The target is UPF0250 protein HMPREF1052_1112 from Pasteurellaceae, possibly a single domain of it.

Target sequence: MATEQDFEKLKEVMEFPAKMTFKVAGINREGLAADLVAVVQQYLKGDYTPRETKSSKGTYNSVSIDIVAENFDQVETLYKELAKVDGVKLVI

Starting antibody Fv, with VH and VL each numbered sequentially: VH: EVQLVESGGGLVQPGGSLRLSCAASGFTLSYYAMSWVRQAPGKGLEWVSLIDYFGLPNYADSVKGRFIISRDNSKNTLYLQMNSLRAEDTAVYYCARLGEFGPSYVWGQGTTVTVSS VL: DIQLTQSPSFLSASVGDRVTITCRASQGIDPYFAWYQQKPGKAPKLLIYGDDSLASGVPSRFSGSGSGTEFKLTISSLQPEDFATYYCQQVAKGITITFGQGTRLEIK

Structure prediction before any mutation:
Amino acid sequence: MATEQDFEKLKEVMEFPAKMTFKVAGINREGLAADLVAVVQQYLKGDYTPRETKSSKGTYNSVSIDIVAENFDQVETLYKELAKVDGVKLVI
Amino acid sequence: EVQLVESGGGLVQPGGSLRLSCAASGFTLSYYAMSWVRQAPGKGLEWVSLIDYFGLPNYADSVKGRFIISRDNSKNTLYLQMNSLRAEDTAVYYCARLGEFGPSYVWGQGTTVTVSS
Amino acid sequence: DIQLTQSPSFLSASVGDRVTITCRASQGIDPYFAWYQQKPGKAPKLLIYGDDSLASGVPSRFSGSGSGTEFKLTISSLQPEDFATYYCQQVAKGITITFGQGTRLEIK
């Protein structure tokens, strides 16, 4: 699990605005992508089109959301808040 | 073609340092989580370290505080800085690209590190 | 940390046999589970991942099964090129990776 020290190191090297992708893997349930977009919209107003990749048997879904982060607080907040969405197993 | 090539291995004394490199081609390294996996002679695979595409690292307990994973996106290259080396760090070191759900699809051929008095 | 224990550690079988290798976790595993094949002097090769999905280019005689704390790799009809060491792997919470100790498969 990423630590506060790890985030401080990342903050020192990031330049903003930053174009980036959050990739979130979790259970393939109805509404996963929509719930993730809703979290992004709480912190970054806008329209988002998530990209979804299912595991071959459909048990899991990987959801990618492209954003333009304006500052590091947005990046850290989204990393932590996306991980809390029901069914999410991994944010990378 | 997607490829990973490790380099920088060699013979080093206990307490010494060595930096491994992993050059990526055919893909943009910063779009993927990357890892280092080692294998001691005659032994199994042991995970060493991972860096996600954000640049956030994680380490096995056996190397935490001694090894530093990093990357240089302009060179499309992953690094492993190994400090305070011990005999038990002797191994072939592989770099690997992680897939969507955590498996390692792409592996390098490995570079050999020998830590000996 | 999660420990993965493979059984058997060593297996000798004939061409055409069905073989099964078992991986047991010290506690319940996340869905990020995989199997690898490694031949001497070569890097590991991914066989099975996720929800027992077969990796690209892997023959259909390989299959995975299991859940919870016990997972199995099955080779339905053993071929000479299947002589190798097999490893299970899982990705734990916090992106910590663990491998099993390996199972060496020799062809009689």
């Amino acid at each position: 699990m990423a630590t506060e020290q790890d985030f401080e190191k990342l903050k020192e090297v990031m330049e903003f605005p930053a174009k980036m992708t959050f990739k979130v893997a979790g259970i393939n349930r109805e509404g996963l992508a929509a719930d993730l977009v809703a979290v992004v919209q709480q912190y970054l107003k806008g329209d988002y089109t998530p990209r979804e990749t299912k595991s071959s048997k459909g048990t899991y879904n990987s959801v990618s959301i492209d954003i333009v982060a304006e500052n590091f607080d947005q990046v850290e907040t989204l990393y932590k808040e996306l991980a809390k969405v029901d069914g999410v197993k991994l944010v990378i | 073609e997607v490829q990973l090539v490790e380099s920088g291995g060699g013979l080093v004394q206990p307490g010494g340092s060595l930096r491994l490199s992993c050059a990526a081609s055919g893909f943009t390294l910063s779009y993927y989580a990357m890892s280092w996996v080692r294998q001691a002679p005659g032994k199994g695979l042991e995970w060493v370290s991972l860096i996600d595409y954000f640049g956030l690292p994680n380490y096995a307990d056996s190397v935490k505080g001694r090894f530093i994973i990093s990357r240089d996106n302009s060179k499309n290259t992953l690094y492993l800085q190994m400090n305070s080396l011990r005999a038990e760090d002797t191994a072939v070191y592989y770099c690997a690209r992680l897939g969507e759900f955590g498996p390692s699809y792409v592996w390098g051929q490995g570079t050999t590190v020998t830590v000996s008095s | 940390d999660i420990q993965l224990t493979q059984s058997p550690s060593f297996l000798s079988a004939s061409v055409g046999d069905r073989v099964t290798i078992t991986c047991r976790a010290s506690q319940g595993i996340d869905p990020y589970f995989a199997w690898y094949q490694q031949k001497p002097g070569k890097a590991p090769k991914l066989l099975i991942y996720g929800d027992d999905s077969l990796a690209s280019g892997v023959p259909s005689r390989f299959s995975g099964s299991g859940s919870g704390t016990e997972f199995k790799l099955t080779i339905s009809s053993l071929q000479p090129e299947d002589f190798a060491t097999y490893y299970c792997q899982q990705v734990a919470k916090g992106i910590t990776i663990t491998f099993g100790q390996g199972t060496r498969l020799e062809i009689k």

Every structure and binding effect described here is predicted by computation, not measured.

What happens when VL Y32F removes a hydroxyl from CDR-L1?

Result: Predicted binding is essentially unchanged, so the starting design remains the baseline. VL Tyr32 rests against target Ala25, Lys89 and Leu90, and phenylalanine keeps all three while adding Tyr60. The hydroxyl appears dispensable.

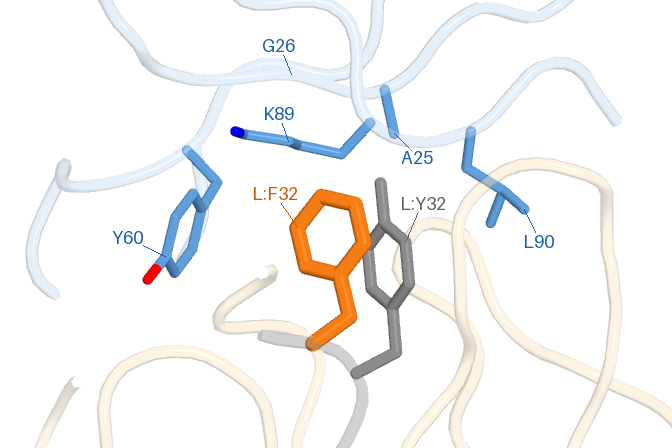
VL Y32F is shown with target Ala25, Tyr60, Lys89 and Leu90, the old side chain in gray, the new in orange and the target's residues in blue. Dashes in these pictures mark polar contacts in a single prediction; the text counts only contacts that most of the models share.

How does the design respond to VL P31N in CDR-L1 together with VL D51A in CDR-L2?

Result: The pair leaves predicted binding about the same and is not kept. Position 31 trades proline's packing against target Lys89 for a backbone hydrogen bond to Tyr60. VL Asp51 hydrogen-bonds to target Ser55 and Thr59 and touches Lys57 and Tyr60, whereas alanine makes no lasting contact. Either those interactions matter little or the two substitutions offset each other.

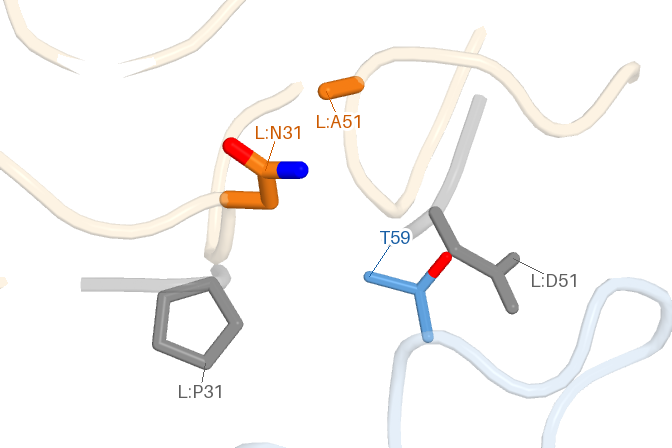
VL D51A and P31N are shown with target Thr59, the old binder overlaid on the new pose.

What does an extra methyl group in CDR-L2 do, in the substitution VL S53T?

Result: Predicted binding is reduced, and the baseline stands. VL Ser53 sits against Ser56 in a target loop and hydrogen-bonds to it. Threonine retains a hydroxyl, and its branch might crowd that loop, but the variant cannot be placed reliably enough to tell.

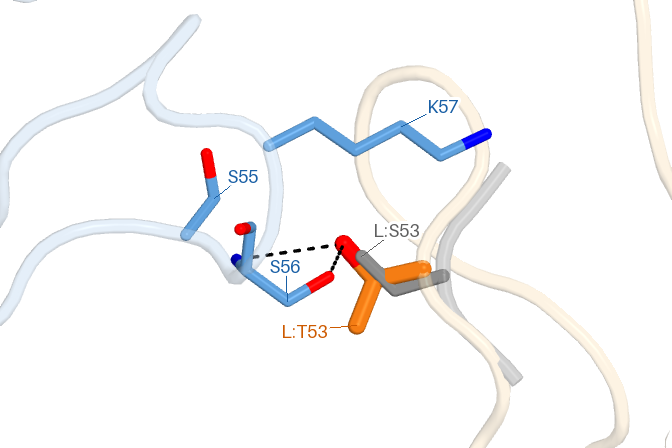
VL S53T is shown beside target Ser55, Ser56 and Lys57.

What follows from combining VH L56V in CDR-H2 with VL G50S in CDR-L2?

Result: Predicted binding is greatly reduced, and both are dropped. VH Leu56 lies against target Ala2, Asp6, Phe7, Leu10 and Tyr79, a largely helical, hydrophobic surface, while VL Gly50 only grazes target Tyr60. Valine may be too short, or serine may need room that glycine does not. With no dependable model of the complex, neither can be singled out.

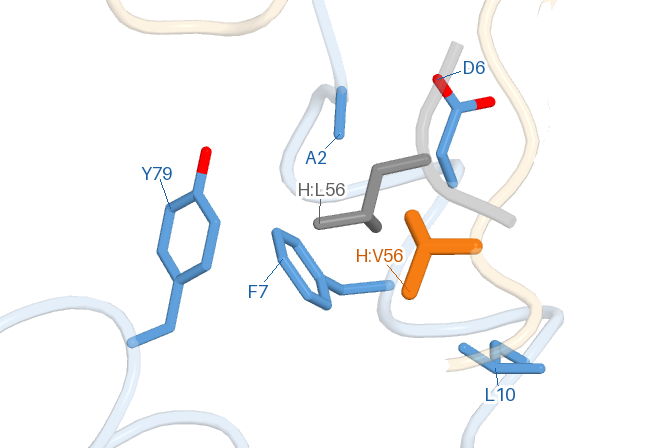
VH L56V is shown among target Ala2, Asp6, Phe7, Leu10 and Tyr79.

What if a ring and an acid trade places, through VH Y53E in CDR-H2 and VH E100Y in CDR-H3?

Result: This trial sharply reduces predicted binding and is set aside. VH Tyr53 hydrogen-bonds to the target backbone at Thr21, Phe22 and Lys23 and leans on Ile92, while VH Glu100 hydrogen-bonds to target Ser62. A charge may be poorly accommodated at the first site, or a large ring at the second, but the variant's placement is too uncertain to say.

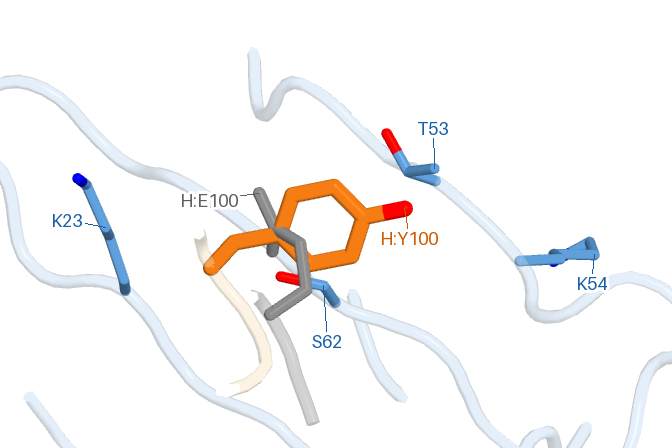
VH E100Y is shown near target Lys23, Thr53, Lys54 and Ser62.

How do the neighboring CDR-L1 substitutions VL P31K and VL Y32L fare?

Result: Predicted binding is improved, and this variant becomes the baseline. VL Lys31 only brushes target Lys89, which proline packs against. VL Leu32 keeps tyrosine's contacts with target Lys89 and Leu90 and exchanges Ala25 for Tyr60. Leucine suits such nonpolar surfaces, and removing proline may free the loop, though this trial cannot divide the credit.

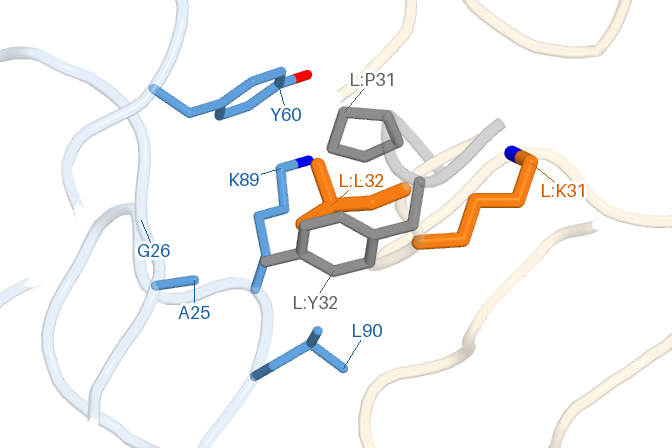
VL Y32L and P31K are shown with target Ala25, Tyr60, Lys89 and Leu90.

What comes of enlarging two aromatic residues, with VH F54Y in CDR-H2 and VL Y49W in the framework?

Result: Predicted binding is much reduced, so neither is retained. VH Tyr54 keeps phenylalanine's contacts with target Met20, Phe22 and Tyr79 and adds Leu10, but brings a hydroxyl into greasy surroundings. VL Trp49 still meets target Ser55 but lacks tyrosine's hydrogen bond to the Ser56 backbone. Nearby, VL Asp51 and Asp52 lose hydrogen bonds to target Tyr60 and Thr59, respectively. Either substitution could be responsible.

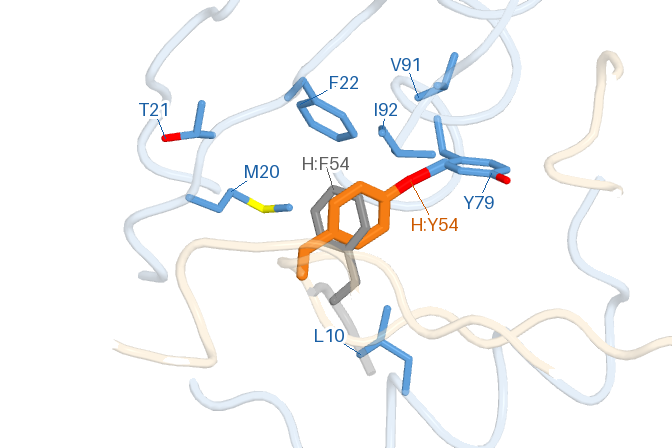
VH F54Y is shown among target Leu10, Met20, Phe22 and Tyr79.

What is the effect of shortening a CDR-L3 side chain with VL I95V?

Result: Predicted binding is about unchanged, and isoleucine stays. In this baseline, VL Ile95 makes only glancing contact with target Tyr79, Leu90, Val91 and Ile92. Valine settles against Ile92, while VH Glu100 loses contact with target Thr53. Either branched hydrophobic residue seems adequate.

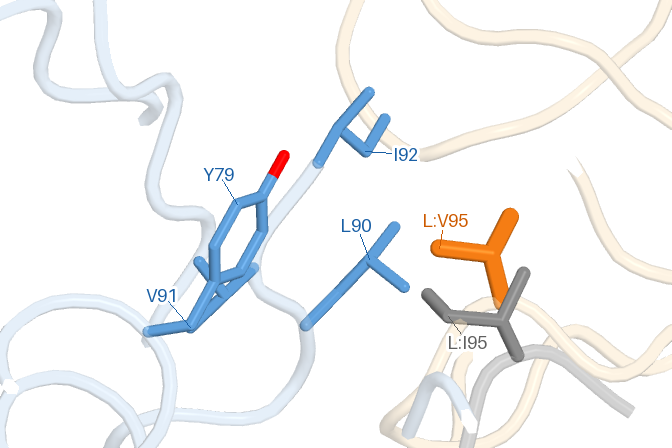
VL I95V is shown near target Tyr79, Leu90, Val91 and Ile92.

What happens if VL L32F puts a ring at position 32, next to VL Lys31?

Result: The substitution greatly reduces predicted binding, and leucine is kept. Phenylalanine retains leucine's contacts with target Tyr60, Lys89 and Leu90 and adds Ala25. New interactions also appear elsewhere, including a salt bridge from VH Glu100 to target Lys23. These gains do not explain the decline, a reminder that more contacts need not mean a better design.

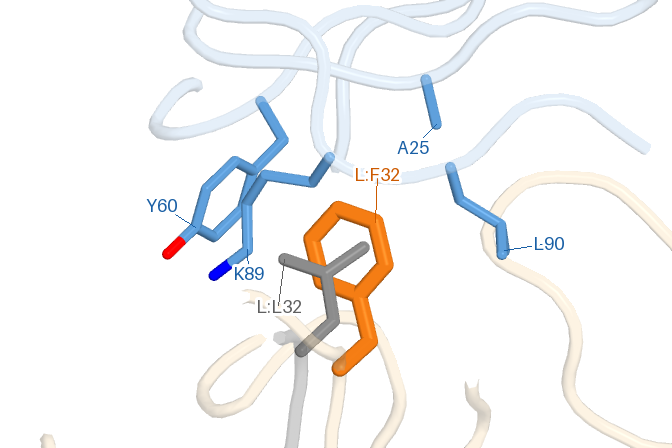
VL L32F is shown with target Ala25, Tyr60, Lys89 and Leu90.

How does exchanging a ring for a branched chain in CDR-H3, VH F101L, affect the design?

Result: Predicted binding is reduced, leaving the baseline in place. VH Phe101 spreads across target Ala25, Lys54, Ser55, Tyr60, Asn61 and Ser62, whereas leucine reaches only Ala25 and Tyr60. In this background, the lost coverage may outweigh a new salt bridge between VL Asp30 and target Lys89.

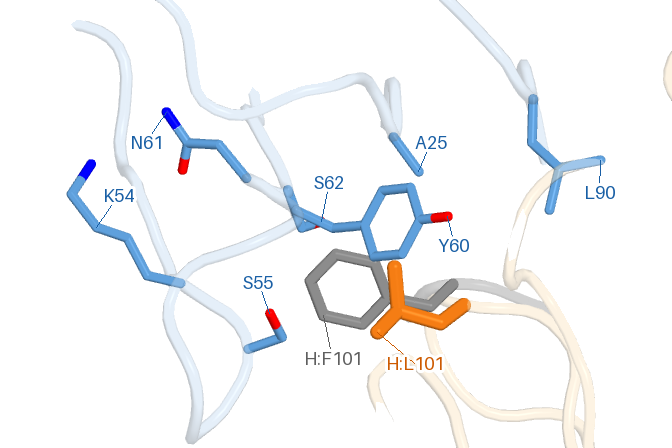
VH F101L is shown with target Ala25, Lys54, Ser55, Tyr60, Asn61 and Ser62.

What do VH Y53H, E100S and F101I do in combination with VL G94F in CDR-L3?

Result: Together they reduce predicted binding by a wide margin, and none is adopted. VH His53 keeps tyrosine's hydrogen bond to the target Thr21 backbone but not to Phe22. VH Ser100 replaces packing against target Thr53 and Ser62 with a backbone hydrogen bond to Ser62, and VH Ile101 reaches target Thr53 but loses Ala25, Tyr60 and Asn61. Where glycine skims target Met1, VL Phe94 presses against Ala2 and Tyr79. Contacts from VH Leu56 to target Phe7 and VL Lys93 to target Val88 also disappear. The loss cannot be assigned to one substitution.

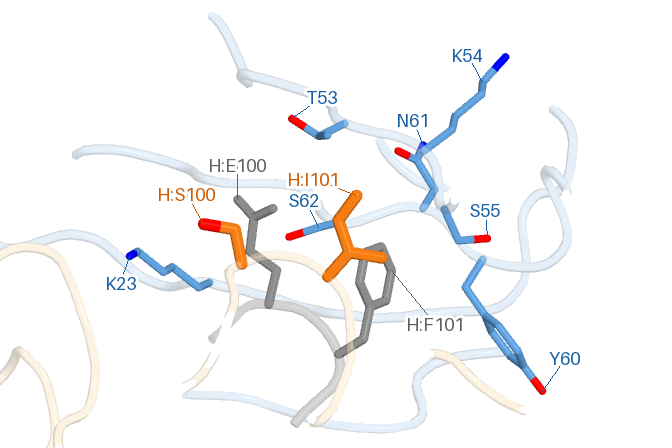
VH F101I and E100S are shown near target Thr53, Lys54, Ser55, Tyr60 and Ser62.

And what of VH Y53T, F54I and E100D, combined with VL K93R in CDR-L3?

Result: Predicted binding is improved, and all four enter the baseline. VH Thr53 keeps the hydrogen bond to the target Thr21 backbone and gives up Phe22 for hydrogen bonds to the Ile92 backbone. VH Ile54 stays against target Phe22 and Tyr79 but leaves Met20. VH Asp100 forms a salt bridge with target Lys23 and hydrogen bonds with Thr53 and Ser62, where glutamate in the preceding baseline only packs. VL Arg93 preserves lysine's hydrogen bonds to the target backbone at Ala83 and Val88, with less packing. The new polar interactions plausibly help, although no substitution is isolated.

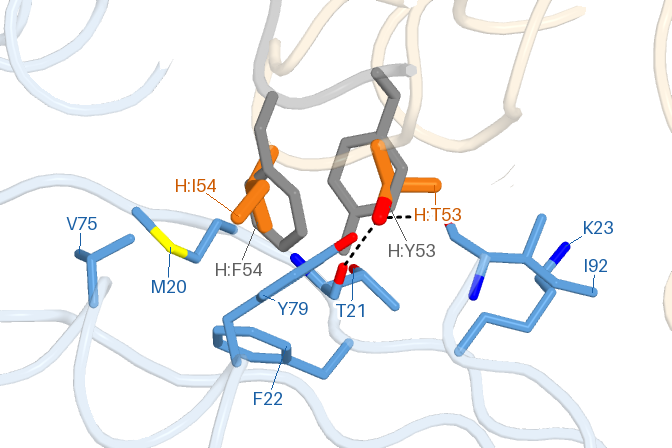
VH F54I and Y53T are shown with target Met20, Thr21, Phe22, Tyr79 and Ile92.

What happens when VH D100T is paired with VL V91L in CDR-L3?

Result: The pair reduces predicted binding and is discarded. VH Thr100 still touches target Thr53 and Ser62, but aspartate's hydrogen bonds and its salt bridge to Lys23 are gone. VL Leu91 meets target Leu90 as valine does, though VL Ile95 loses that contact and VL Gly94 loses its hydrogen bond to target Met1. The missing charge is a likely cause, but the larger leucine may contribute.

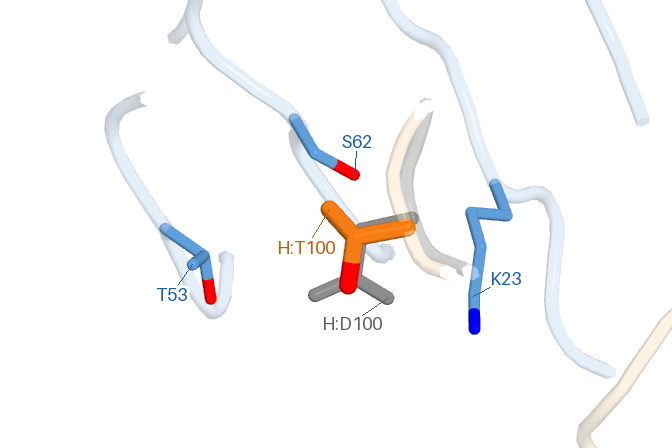
VH D100T is shown with target Lys23, Thr53 and Ser62.

How does VH F101L behave now that its neighbor is VH Asp100?

Result: Predicted binding is roughly unchanged, and phenylalanine remains. Leucine again touches only target Ala25 and Tyr60, giving up Lys54, Ser55, Asn61 and Ser62, while VH Thr53 gains contact with target Lys23. The stronger polar network next door may make the ring's coverage less important.

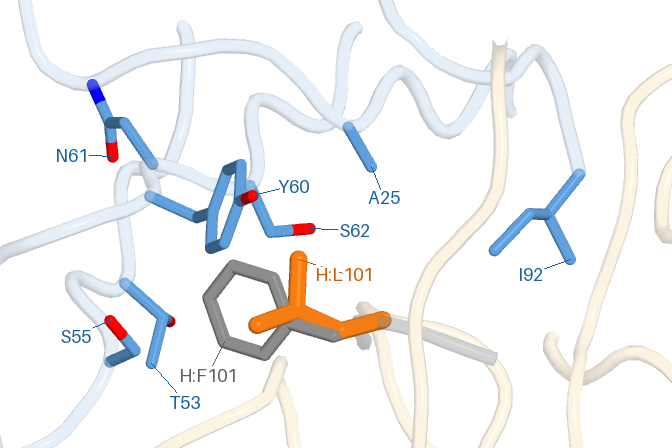
VH F101L is shown near target Ala25, Ser55, Tyr60, Asn61 and Ser62.

What does VL L32F do in the current baseline?

Result: Predicted binding is improved, and the substitution is kept. VL Leu32 now reaches only target Tyr60 and Leu90, and phenylalanine adds Ala25 and Lys89. VH Thr53 and Asp100 gain packing against target Lys23 and Thr53, respectively, while VL Asp51 and Ser53 lose contacts. The ring may fill space that leucine leaves open. Yet it touches the same residues as in the earlier trial where it hurts, so its own contacts do not explain the reversal.

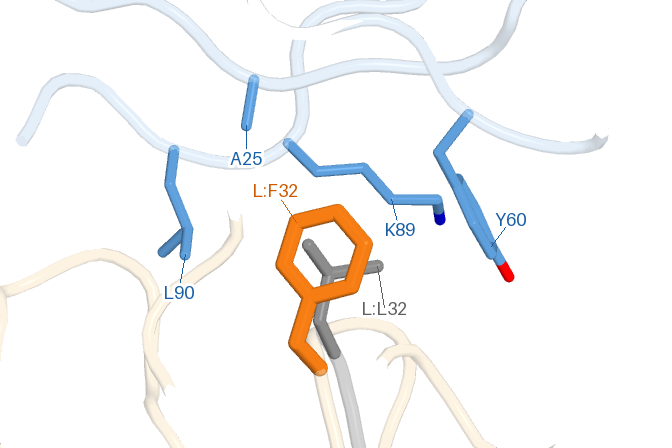
VL L32F is shown among target Ala25, Tyr60, Lys89 and Leu90.

The best design overall carries VH Y53T, F54I and E100D with VL P31K, Y32F and K93R. Its predicted binding is greatly improved over the start, and its interface is modelled with confidence.

Final sequence: VH: EVQLVESGGGLVQPGGSLRLSCAASGFTLSYYAMSWVRQAPGKGLEWVSLIDTIGLPNYADSVKGRFIISRDNSKNTLYLQMNSLRAEDTAVYYCARLGDFGPSYVWGQGTTVTVSS VL: DIQLTQSPSFLSASVGDRVTITCRASQGIDKFFAWYQQKPGKAPKLLIYGDDSLASGVPSRFSGSGSGTEFKLTISSLQPEDFATYYCQQVARGITITFGQGTRLEIK

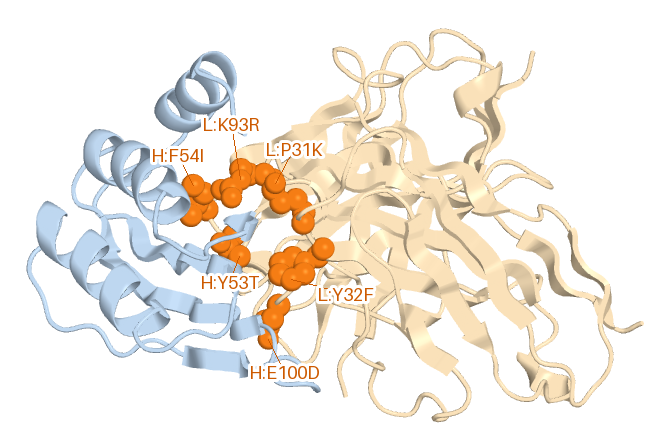
The whole final complex is shown with the target in pale blue, the binder in pale orange and the side chains that differ from the start as orange spheres.

For this target, the predictions favor hydrophobic packing beside well-placed polar groups. VH Ile54 and Leu56 cover the surface formed by target Phe7, Leu10, Met20, Phe22 and Tyr79. A small hydroxyl-bearing residue at VH 53 suits the target backbone at Thr21 and Ile92, and a short acid at VH 100 pairs with target Lys23 while hydrogen-bonding to Thr53 and Ser62. VH 101 and VL 32 take nonpolar side chains near target Tyr60, with phenylalanine at both in the best design, although its advantage over leucine depends on the background. VL Val91 and Ile95 meet target Leu90, VL Arg93 bonds to the target Val88 backbone, and VL Tyr49 and Asp52 engage the target's Ser55 to Lys57 loop.

The predictions argue against threonine at VL 53. On the weaker evidence of combined substitutions, they also discourage shortening VH Leu56, removing the acid at VH 100, placing one at VH 53, or introducing tyrosine at VH 54 or tryptophan at VL 49. Above all, they favor retesting a substitution once other parts of the interface have changed.